Recognition of a helical, arginine-rich surface by an antibody Fv

The surface covered by this binder is mostly helical, with a short loop at one edge. Leucines give it greasy patches, a glutamate gives it a negative spot, and arginines and histidines make much of the rest polar and positively charged. It belongs to a DUF982 domain-containing protein from Rhizobiaceae, the target throughout. The binder is an antibody Fv, a paired VH and VL. Every structure and every verdict on binding given here was computed; nothing was tested at the bench. Each variant was compared with the running best, the strongest design up to that point by prediction, and replaced it only if predicted to bind better. Residue numbers simply count along each chain as shown.

Target sequence: MDPRYWSSCVHLRVPPNRLRKVRSTLQAAECLSEWPAAPGEAHLHAVRMCHAVLRHGAPRGVARDAFVLAAKEADIYMERRRRRRAN

Starting design: VH: EVQLVESGGGLVQPGGSLRLSCAASGFTYDNDSAHWVRQAPGKGLEWVAYIYFGTGNKYYADSVKGRFTISADTSKNTAYLQMNSLRAEDTAVYYCARDGIDELTGDSWIAYWGQGTLVTVSS VL: DIQMTQSPSSLSASVGDRVTITCRASQSVISYLAWYQQKPGKAPKLLIYSASTLQSGVPSRFSGSRSGTDFTLTISSLQPEDFATYYCQQHIALPYTFGQGTKVEIK

The two are predicted to dock like this:
């Protein structure tokens, strides 16, 4: 497994109908630089977390989690269909 | 005016050790990281090491891992490079460097350089 | 690691010439690319960061641009003090990496 990639990717639906798969902090940073909505607080936080991962050695999961929140803020986050959870 | 002053360079035999220091002054805002960058005679620039002062996180070029240690004393605004098991290919001018920072986005770039200190590793 | 490839490795030019130096990244660095000038016996000096942002105090004859993974430093009218070696450097991710340099010499 390439250590630069996230263990699970993030799926986006970018208006009008563009689908995009984001697999790494670098790809997330690129998405954030071409953001389809006005940047909000979650967008700025995701930019900061991507920089922290890429330059300061923060765990890559912090960027992924921040990116998911930014995508939800922009209403472009695409939920994946999942099997029922085991209890 | 921002000033960075390296010290501690000199002549050392292979296998020897040196400790470089970089004192920073004239800073008007917190700078939260430091770099070492080296240049062998007649060659290009090679990034060597990084420390993030906030967490103490460190990163090294593969060519120096296990031999060099970066550290900092933030109360003295000073960064250090401990160099052990020195080799002839470590001969270079060593620059310390500090970032310019965009505090809004957290972006950073190397903006400030010291004058350099020469390390010569020779029998 | 992100490899930075500069071209040309050297060039000769006259005062007043327009000079263009290029740098290619082995993968996307977005716009996180810096240009440095270095004169013999001196430390590097920052000219441009974030591909096109001119550092304070740097003359406006210097400019930078990006097209995908290709980056260009342009000196619109070369001056005598501009004869130096120029380096690009990606600042998106550690380990930071430099191009091999471009020496600009008097023709």
């Amino acid at each position: 497994m390439d250590p630069r990639y996230w263990s699970s990717c993030v799926h986006l639906r970018v208006p009008p109908n563009r689908l995009r798969k984001v697999r790494s902090t670098l790809q997330a940073a690129e998405c954030l630089s071409e953001w389809p909505a006005a940047p909000g607080e979650a967008h700025l936080h995701a930019v900061r977390m991507c920089h922290a991962v890429l330059r300061h050695g923060a765990p890559r999961g912090v960027a992924r989690d921040a990116f998911v929140l930014a995508a939800k803020e922009a209403d472009i986050y695409m939920e994946r269909r999942r099997r029922r959870r085991a209890n | 005016e921002v000033q960075l002053v390296e010290s501690g360079g000199g002549l050392v035999q292979p296998g020897g050790s040196l400790r470089l220091s970089c004192a920073a002054s004239g800073f008007t805002y917190d700078n939260d990281s430091a770099h070492w960058v080296r240049q062998a005679p007649g060659k290009g620039l090679e990034w060597v090491a990084y420390i993030y002062f906030g967490t103490g996180n460190k990163y090294y070029a593969d060519s120096v891992k296990g031999r060099f240690t970066i550290s900092a004393d933030t109360s003295k605004n000073t960064a250090y490079l401990q160099m052990n098991s020195l080799r002839a290919e470590d001969t270079a001018v060593y620059y310390c460097a500090r970032d310019g920072i965009d505090e809004l986005t957290g972006d950073s770039w190397i903006a400030y350089w010291g004058q350099g200190t020469l390390v010569t590793v020779s029998s | 690691d992100i490899q930075m490839t500069q071209s040309p490795s050297s060039l000769s030019a006259s005062v007043g010439d327009r000079v263009t130096i290029t740098c290619r990244a082995s993968q996307s660095v977005i716009s996180y690319l810096a240009w440095y000038q270095q004169k013999p016996g001196k430390a590097p000096k920052l000219l441009i960061y974030s591909a096109s942002t001119l550092q304070s105090g740097v003359p406006s004859r210097f400019s930078g641009s990006r097209s995908g993974t290709d980056f260009t430093l342009t000196i619109s009218s070369l001056q005598p003090e501009d004869f130096a070696t120029y380096y690009c450097q990606q600042h998106i991710a550690l380990p930071y990496t430099f191009g091999q340099g471009t020496k600009v010499e008097i023709k």

In the starting model, VH lay over the arginine and histidine side of the site. VH Tyr50 and Tyr52 sat against target His56, and VH Asp107 formed a salt bridge with target Arg55. VL covered the greasier side: VL Ile30 rested on target Ala29, Glu30 and Ser33, while VL Ile92, Ala93 and Leu94 lined the region of target Leu26, Leu54 and Arg55. VL Tyr32 hydrogen-bonded to target His51.

1. The first substitution was VH leucine 104 to serine, in CDR-H3. The leucine side chain lay against target Leu44, while the residue's backbone hydrogen-bonded to target Arg48. The change was predicted to be tolerated, with binding about level, and the running best was kept. Serine lost the contact with Leu44 but retained the backbone hydrogen bond to Arg48. The greasy contact was probably worth little here, since a small polar side chain could replace it at no clear predicted cost.

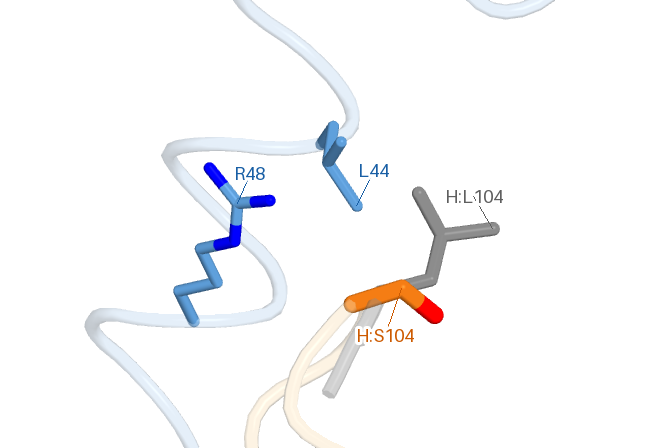
VH leucine 104 to serine beside target Leu44 and Arg48, with the old side chain in gray, the new one in orange and the target's residues in blue. Each close-up shows one of several predicted models, with close polar atoms joined by dashes; some don't hold up in repeat predictions, and the text doesn't count them.

2. Next came VH aspartate 107 to tryptophan, also in CDR-H3. Aspartate lay against target His51, hydrogen-bonded to it through its backbone, and made a salt bridge with target Arg55. The variant was predicted to be severely damaging and was dropped. Its modelled placement was too uncertain for new contacts to be read. A likely reason is that tryptophan, large and uncharged, cannot replace the negative charge that faced Arg55.

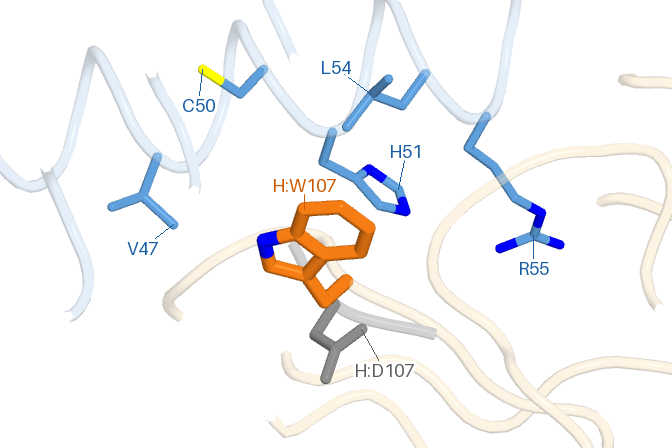
VH aspartate 107 to tryptophan, with target Val47, Cys50, His51, Leu54 and Arg55.

3. The neighboring residue was then varied: VH serine 108 to proline. This CDR-H3 serine made only slight contact with target Arg55. The substitution was predicted to diminish binding drastically, so the running best was unchanged. No reliable arrangement at the interface emerged from the model. So little contact was at stake that the side chain alone hardly explains the loss; more plausibly, proline's rigid ring disturbed the loop that holds Asp107.

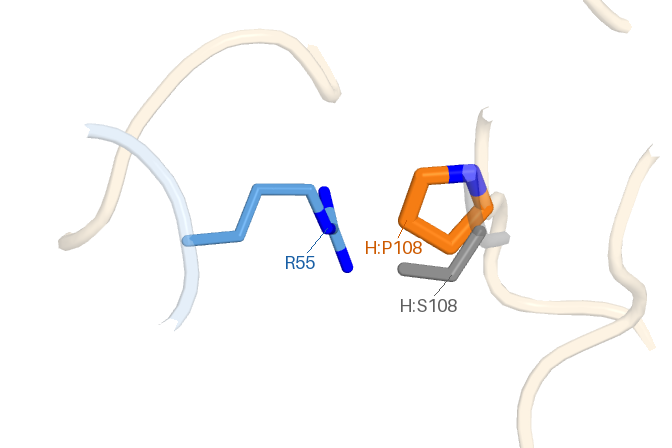
VH serine 108 to proline, near target Arg55.

4. On the other chain, VL isoleucine 30 to arginine was tried in CDR-L1. Isoleucine nestled against target Ala29, Glu30 and Ser33. Arginine here was predicted to be highly damaging, and it was not carried forward. The model offered no dependable view of where the new side chain would go. Glu30 might seem an inviting partner for a positive charge, but the bulk and charge of arginine probably suited this close, partly greasy contact poorly.

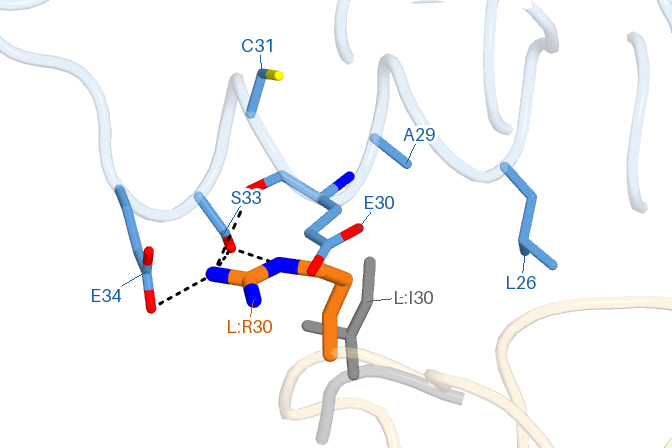
VL isoleucine 30 to arginine, with target Leu26, Ala29, Glu30, Cys31, Ser33 and Glu34.

5. In CDR-H2, VH tyrosine 50 was changed to isoleucine. The tyrosine lay against target Arg55 and His56 and hydrogen-bonded to His56. The variant was predicted to diminish binding, a plain loss though not a collapse, and was set aside. Isoleucine kept no lasting contact with the target. VH Asn57 also lost its hydrogen bond to the backbone of His56, while VH Tyr59 gained one there and VL Ile92 came to rest on target Leu54. Isoleucine has neither a polar group nor an aromatic ring to offer Arg55 and His56, which probably contributed.

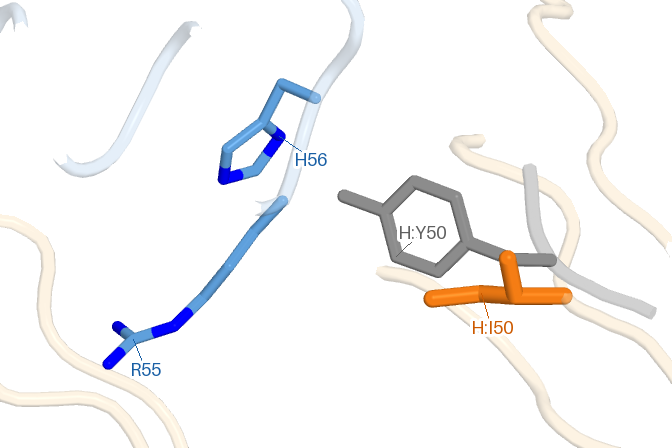
VH tyrosine 50 to isoleucine, facing target Arg55 and His56.

6. VL alanine 93 to methionine followed, in CDR-L3. The small alanine touched target Leu54. This substitution was predicted to boost binding, a clear gain, and it became the running best. Methionine kept the contact with Leu54, and the adjacent VL Ile92 now leaned on that leucine too. The longer nonpolar side chain probably offered this greasy patch more surface than alanine could.

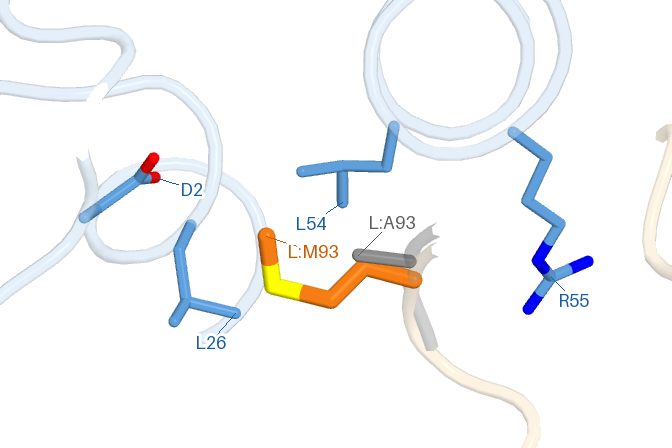
VL alanine 93 to methionine, with target Asp2, Leu26, Leu54 and Arg55.

7. With VL Met93 in place, VH position 104 was revisited, this time leucine to isoleucine. As before, the leucine side chain met target Leu44 and its backbone hydrogen-bonded to target Arg48. The variant was predicted to be tolerated, binding about as well as the running best, which stayed in place. Both contacts survived. That is unsurprising for two nonpolar side chains of equal size, and it agrees with the earlier serine result in suggesting that this position is forgiving.

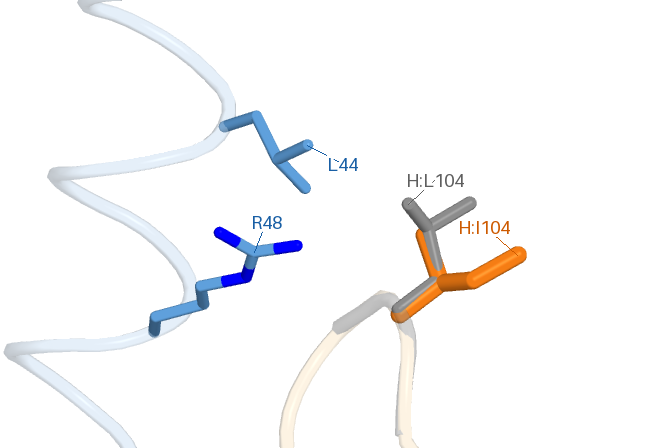
VH leucine 104 to isoleucine, against target Leu44 and Arg48.

8. VH tyrosine 52 to aspartate altered another CDR-H2 residue. The tyrosine ring rested against target His56. The substitution was predicted to be profoundly damaging, and the running best remained. The modelled complex was too unsure to show what aspartate would touch. Aspartate is smaller and lacks an aromatic ring, so losing the broad contact with His56 is a reasonable, if unproven, explanation.

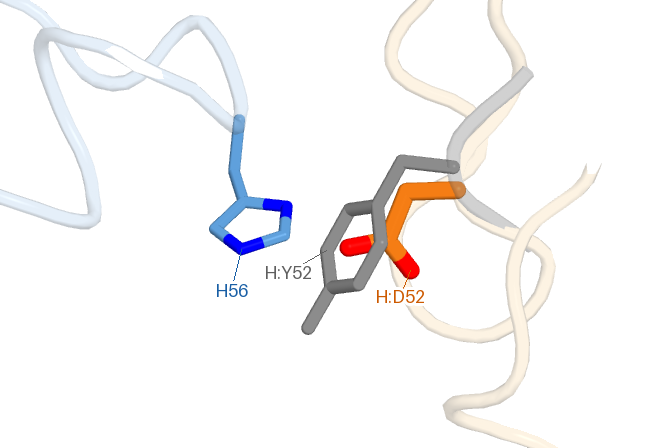
VH tyrosine 52 to aspartate, beside target His56.

9. VL serine 28 to phenylalanine was made in CDR-L1. In the running best, this serine hydrogen-bonded to target Glu30. The substitution was predicted to be tolerated, with no real change in binding, and was not adopted. Phenylalanine gave up the hydrogen bond but lay against Glu30 instead, while VL Ile30 gained contact with target Ser33. The new surface contact may have roughly paid for the lost polar one.

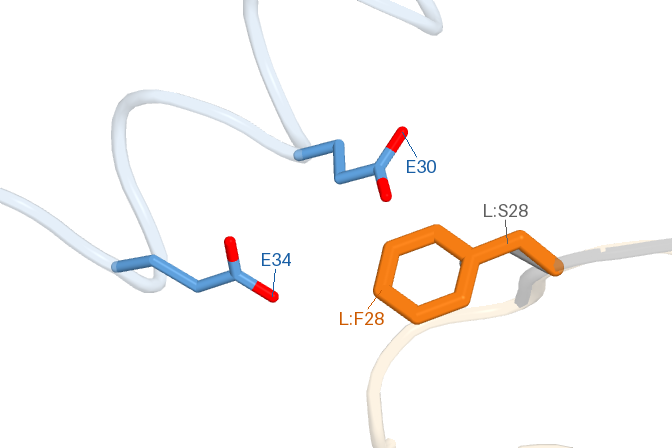
VL serine 28 to phenylalanine, near target Glu30 and Glu34.

10. The same serine, with the same hydrogen bond to target Glu30, was next replaced by methionine. Predicted binding was again about level with the running best, which was retained. Methionine, like phenylalanine, traded the hydrogen bond for contact along Glu30. An aromatic ring therefore does not seem necessary for that exchange; a flexible nonpolar chain was predicted to manage equally well.

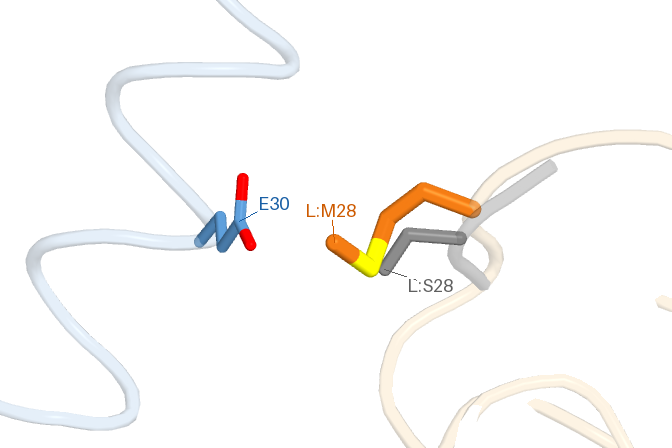
VL serine 28 to methionine, with target Glu30.

11. VH asparagine 57 to aspartate was a small change in size but not in charge. From CDR-H2, the asparagine side chain hydrogen-bonded to the backbone of target His56. The variant was predicted to diminish binding severely and was rejected. No trustworthy interface was modelled for it. Because the two side chains are so similar in size, the swap of a neutral amide for a negative charge is the likeliest cause, perhaps because it spoiled that hydrogen bond.

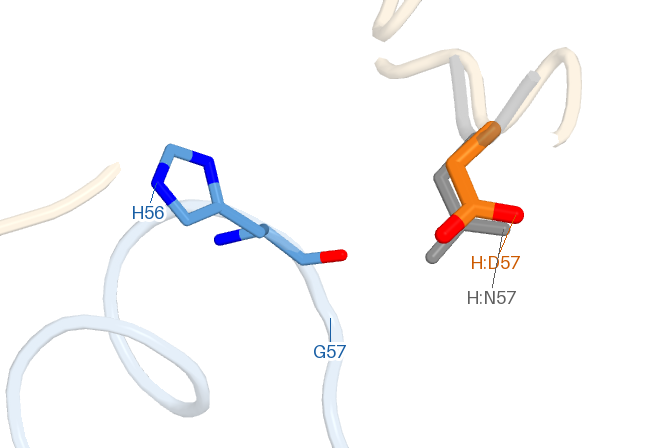
VH asparagine 57 to aspartate, with the variant laid onto the earlier design's pose, near target His56 and Gly57.

12. VH tyrosine 59 to arginine also fell in CDR-H2. The tyrosine side chain hydrogen-bonded to the backbone of target Gly57, at the loop edge of the site. The change was predicted to be tolerated, with binding essentially the same, and the running best stood. Arginine settled into no lasting contact with the target. The tyrosine's hydrogen bond therefore probably added little, as its loss carried no evident predicted penalty.

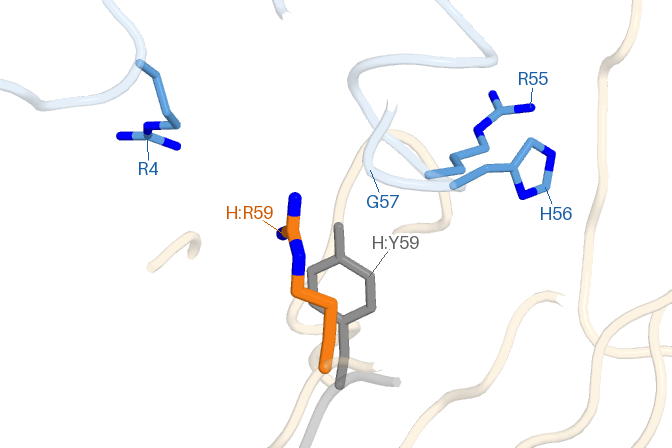
VH tyrosine 59 to arginine, with target Arg4, Arg55, His56 and Gly57.

13. In CDR-L3, VL isoleucine 92 was replaced by methionine. Isoleucine fitted against target Leu26 and Leu54, and its backbone hydrogen-bonded to target Arg55. The variant was predicted to diminish binding, a plain loss, and was left behind. Yet methionine kept all of these contacts, and VL Ile30 even gained one with target Ser33. The contacts do not explain the result. Methionine's longer, more flexible chain may simply fit less snugly than compact isoleucine.

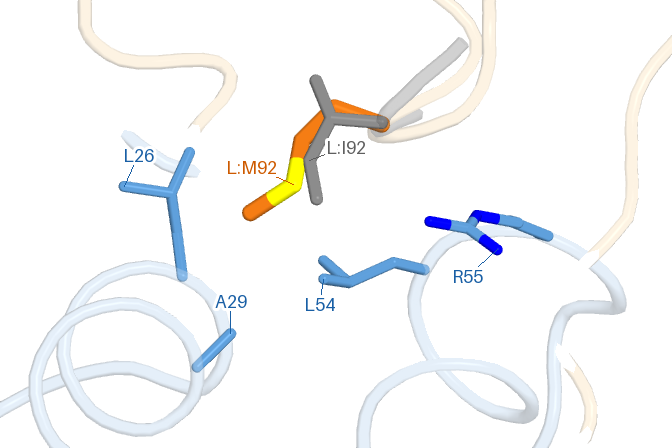
VL isoleucine 92 to methionine, with target Leu26, Ala29, Leu54 and Arg55.

14. VL serine 28 was varied once more, to leucine. Its hydrogen bond to target Glu30 was again the contact at stake. The result was predicted to be neutral, and nothing was carried forward. Leucine lay against Glu30, as phenylalanine and methionine had. The three variants together suggest that this spot accepts either a small polar side chain or a larger nonpolar one.

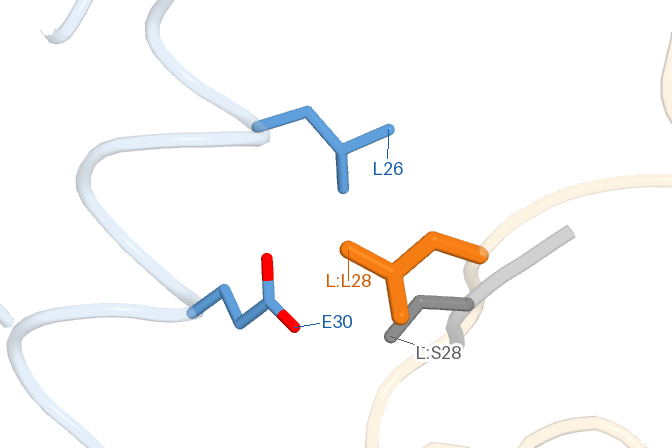
VL serine 28 to leucine, with target Leu26 and Glu30.

15. VH tyrosine 50 was then changed to histidine. In the running best, the tyrosine hydrogen-bonded to target His56. Histidine was predicted to be advantageous, by a clear margin, and joined VL Met93 in the new running best. The new side chain made only glancing contact with target Arg55 and His56, but the backbone of VH Ser108 gained a hydrogen bond to Arg55. Losing the tyrosine's hydrogen bond was evidently no bar to a better prediction. Unlike isoleucine, histidine is both polar and aromatic, which may suit these neighbors, though its sparse contacts leave the gain only partly explained.

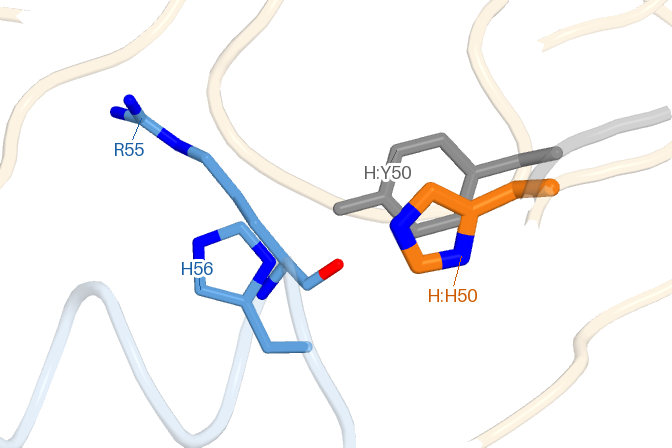
VH tyrosine 50 to histidine, facing target Arg55 and His56.

16. VH aspartate 107 was tested again, now to tyrosine. Aspartate still touched target His51, hydrogen-bonded to it through its backbone, and held its salt bridge with target Arg55. The substitution was predicted to be gravely damaging, and the running best was unaltered. Here the new contacts could be read. Tyrosine kept the backbone hydrogen bond, lay against both His51 and Arg55, and left VH Thr105 touching target Val47. What it lacked was the salt bridge, so the missing negative charge is the likely reason, as with tryptophan.

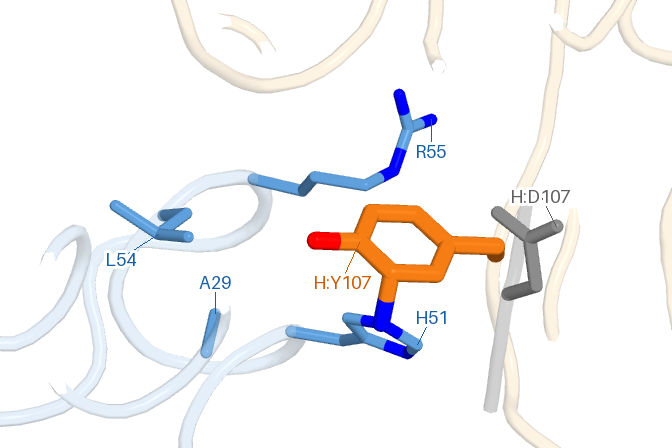
VH aspartate 107 to tyrosine, with target Ala29, His51, Leu54 and Arg55.

17. VL leucine 94 to glutamine was made in CDR-L3. The leucine side chain lay against target Arg55, while the residue's backbone hydrogen-bonded to target Arg4 and to the backbone of target Leu54. The variant was predicted to boost binding clearly and became the running best. Glutamine's side chain hydrogen-bonded to the backbone of Arg55, and VL Arg66, in the framework, gained a salt bridge with target Glu30. In exchange, VH Ser108 lost its hydrogen bond to Arg55 and VL Met93 its contact with Leu54. A polar side chain probably suits the exposed backbone at Arg55 better than a greasy one.

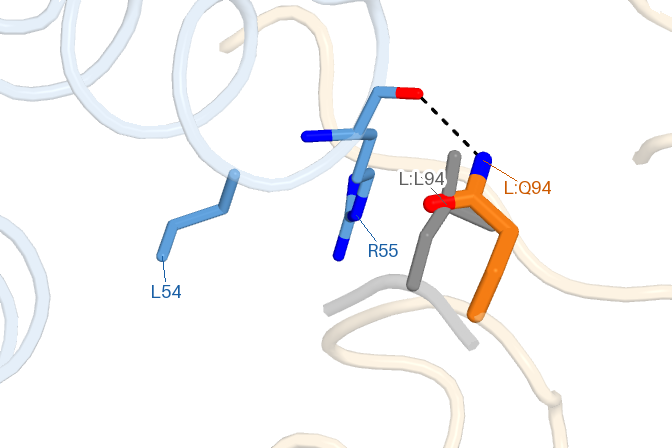
VL leucine 94 to glutamine, with target Leu54 and Arg55.

The overall best was this last running best, which carries VL methionine 93, VH histidine 50 and VL glutamine 94. It is predicted to bind far better than the starting design.

Final design: VH: EVQLVESGGGLVQPGGSLRLSCAASGFTYDNDSAHWVRQAPGKGLEWVAHIYFGTGNKYYADSVKGRFTISADTSKNTAYLQMNSLRAEDTAVYYCARDGIDELTGDSWIAYWGQGTLVTVSS VL: DIQMTQSPSSLSASVGDRVTITCRASQSVISYLAWYQQKPGKAPKLLIYSASTLQSGVPSRFSGSRSGTDFTLTISSLQPEDFATYYCQQHIMQPYTFGQGTKVEIK

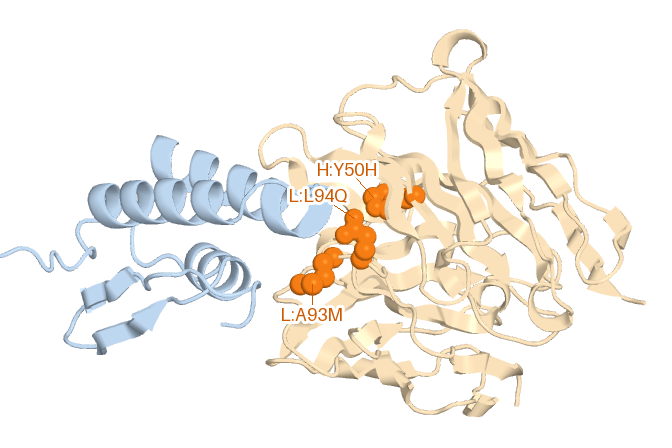
The whole final complex, with the target in pale blue, the binder in pale orange and the side chains that differ from the start as orange spheres.

What this target wants from a binder, as far as the predictions go, is a negative charge for Arg55, well-shaped greasy contacts near Leu26 and Leu54, and polar or aromatic groups around His56. The firmest demand is at VH 107, where aspartate is favored and two large aromatic replacements were both predicted to be severely damaging. VH 57 favors asparagine over aspartate, so negative charge is not welcome everywhere on this positive surface. VH 52 favors tyrosine over aspartate, and proline is best avoided at VH 108.

VH 50 favors histidine over tyrosine, and tyrosine over isoleucine. The histidine was tested after VL Met93 had been added, so its comparison with isoleucine is indirect.

On VL, position 30 favors isoleucine over arginine, and position 92 favors isoleucine over methionine, although the contacts do not show why. Position 93 gained from a longer nonpolar side chain, and position 94 from a polar one that reaches the target's backbone. Those gains were predicted one after another, each on top of the last, so how far each depends on the others is unknown.

VH 104, VH 59 and VL 28 appear forgiving, and are sensible places to adjust other properties. VL Tyr32, VL His91 and VH Thr105 also touch the target in the final model but were never varied, so their importance remains open.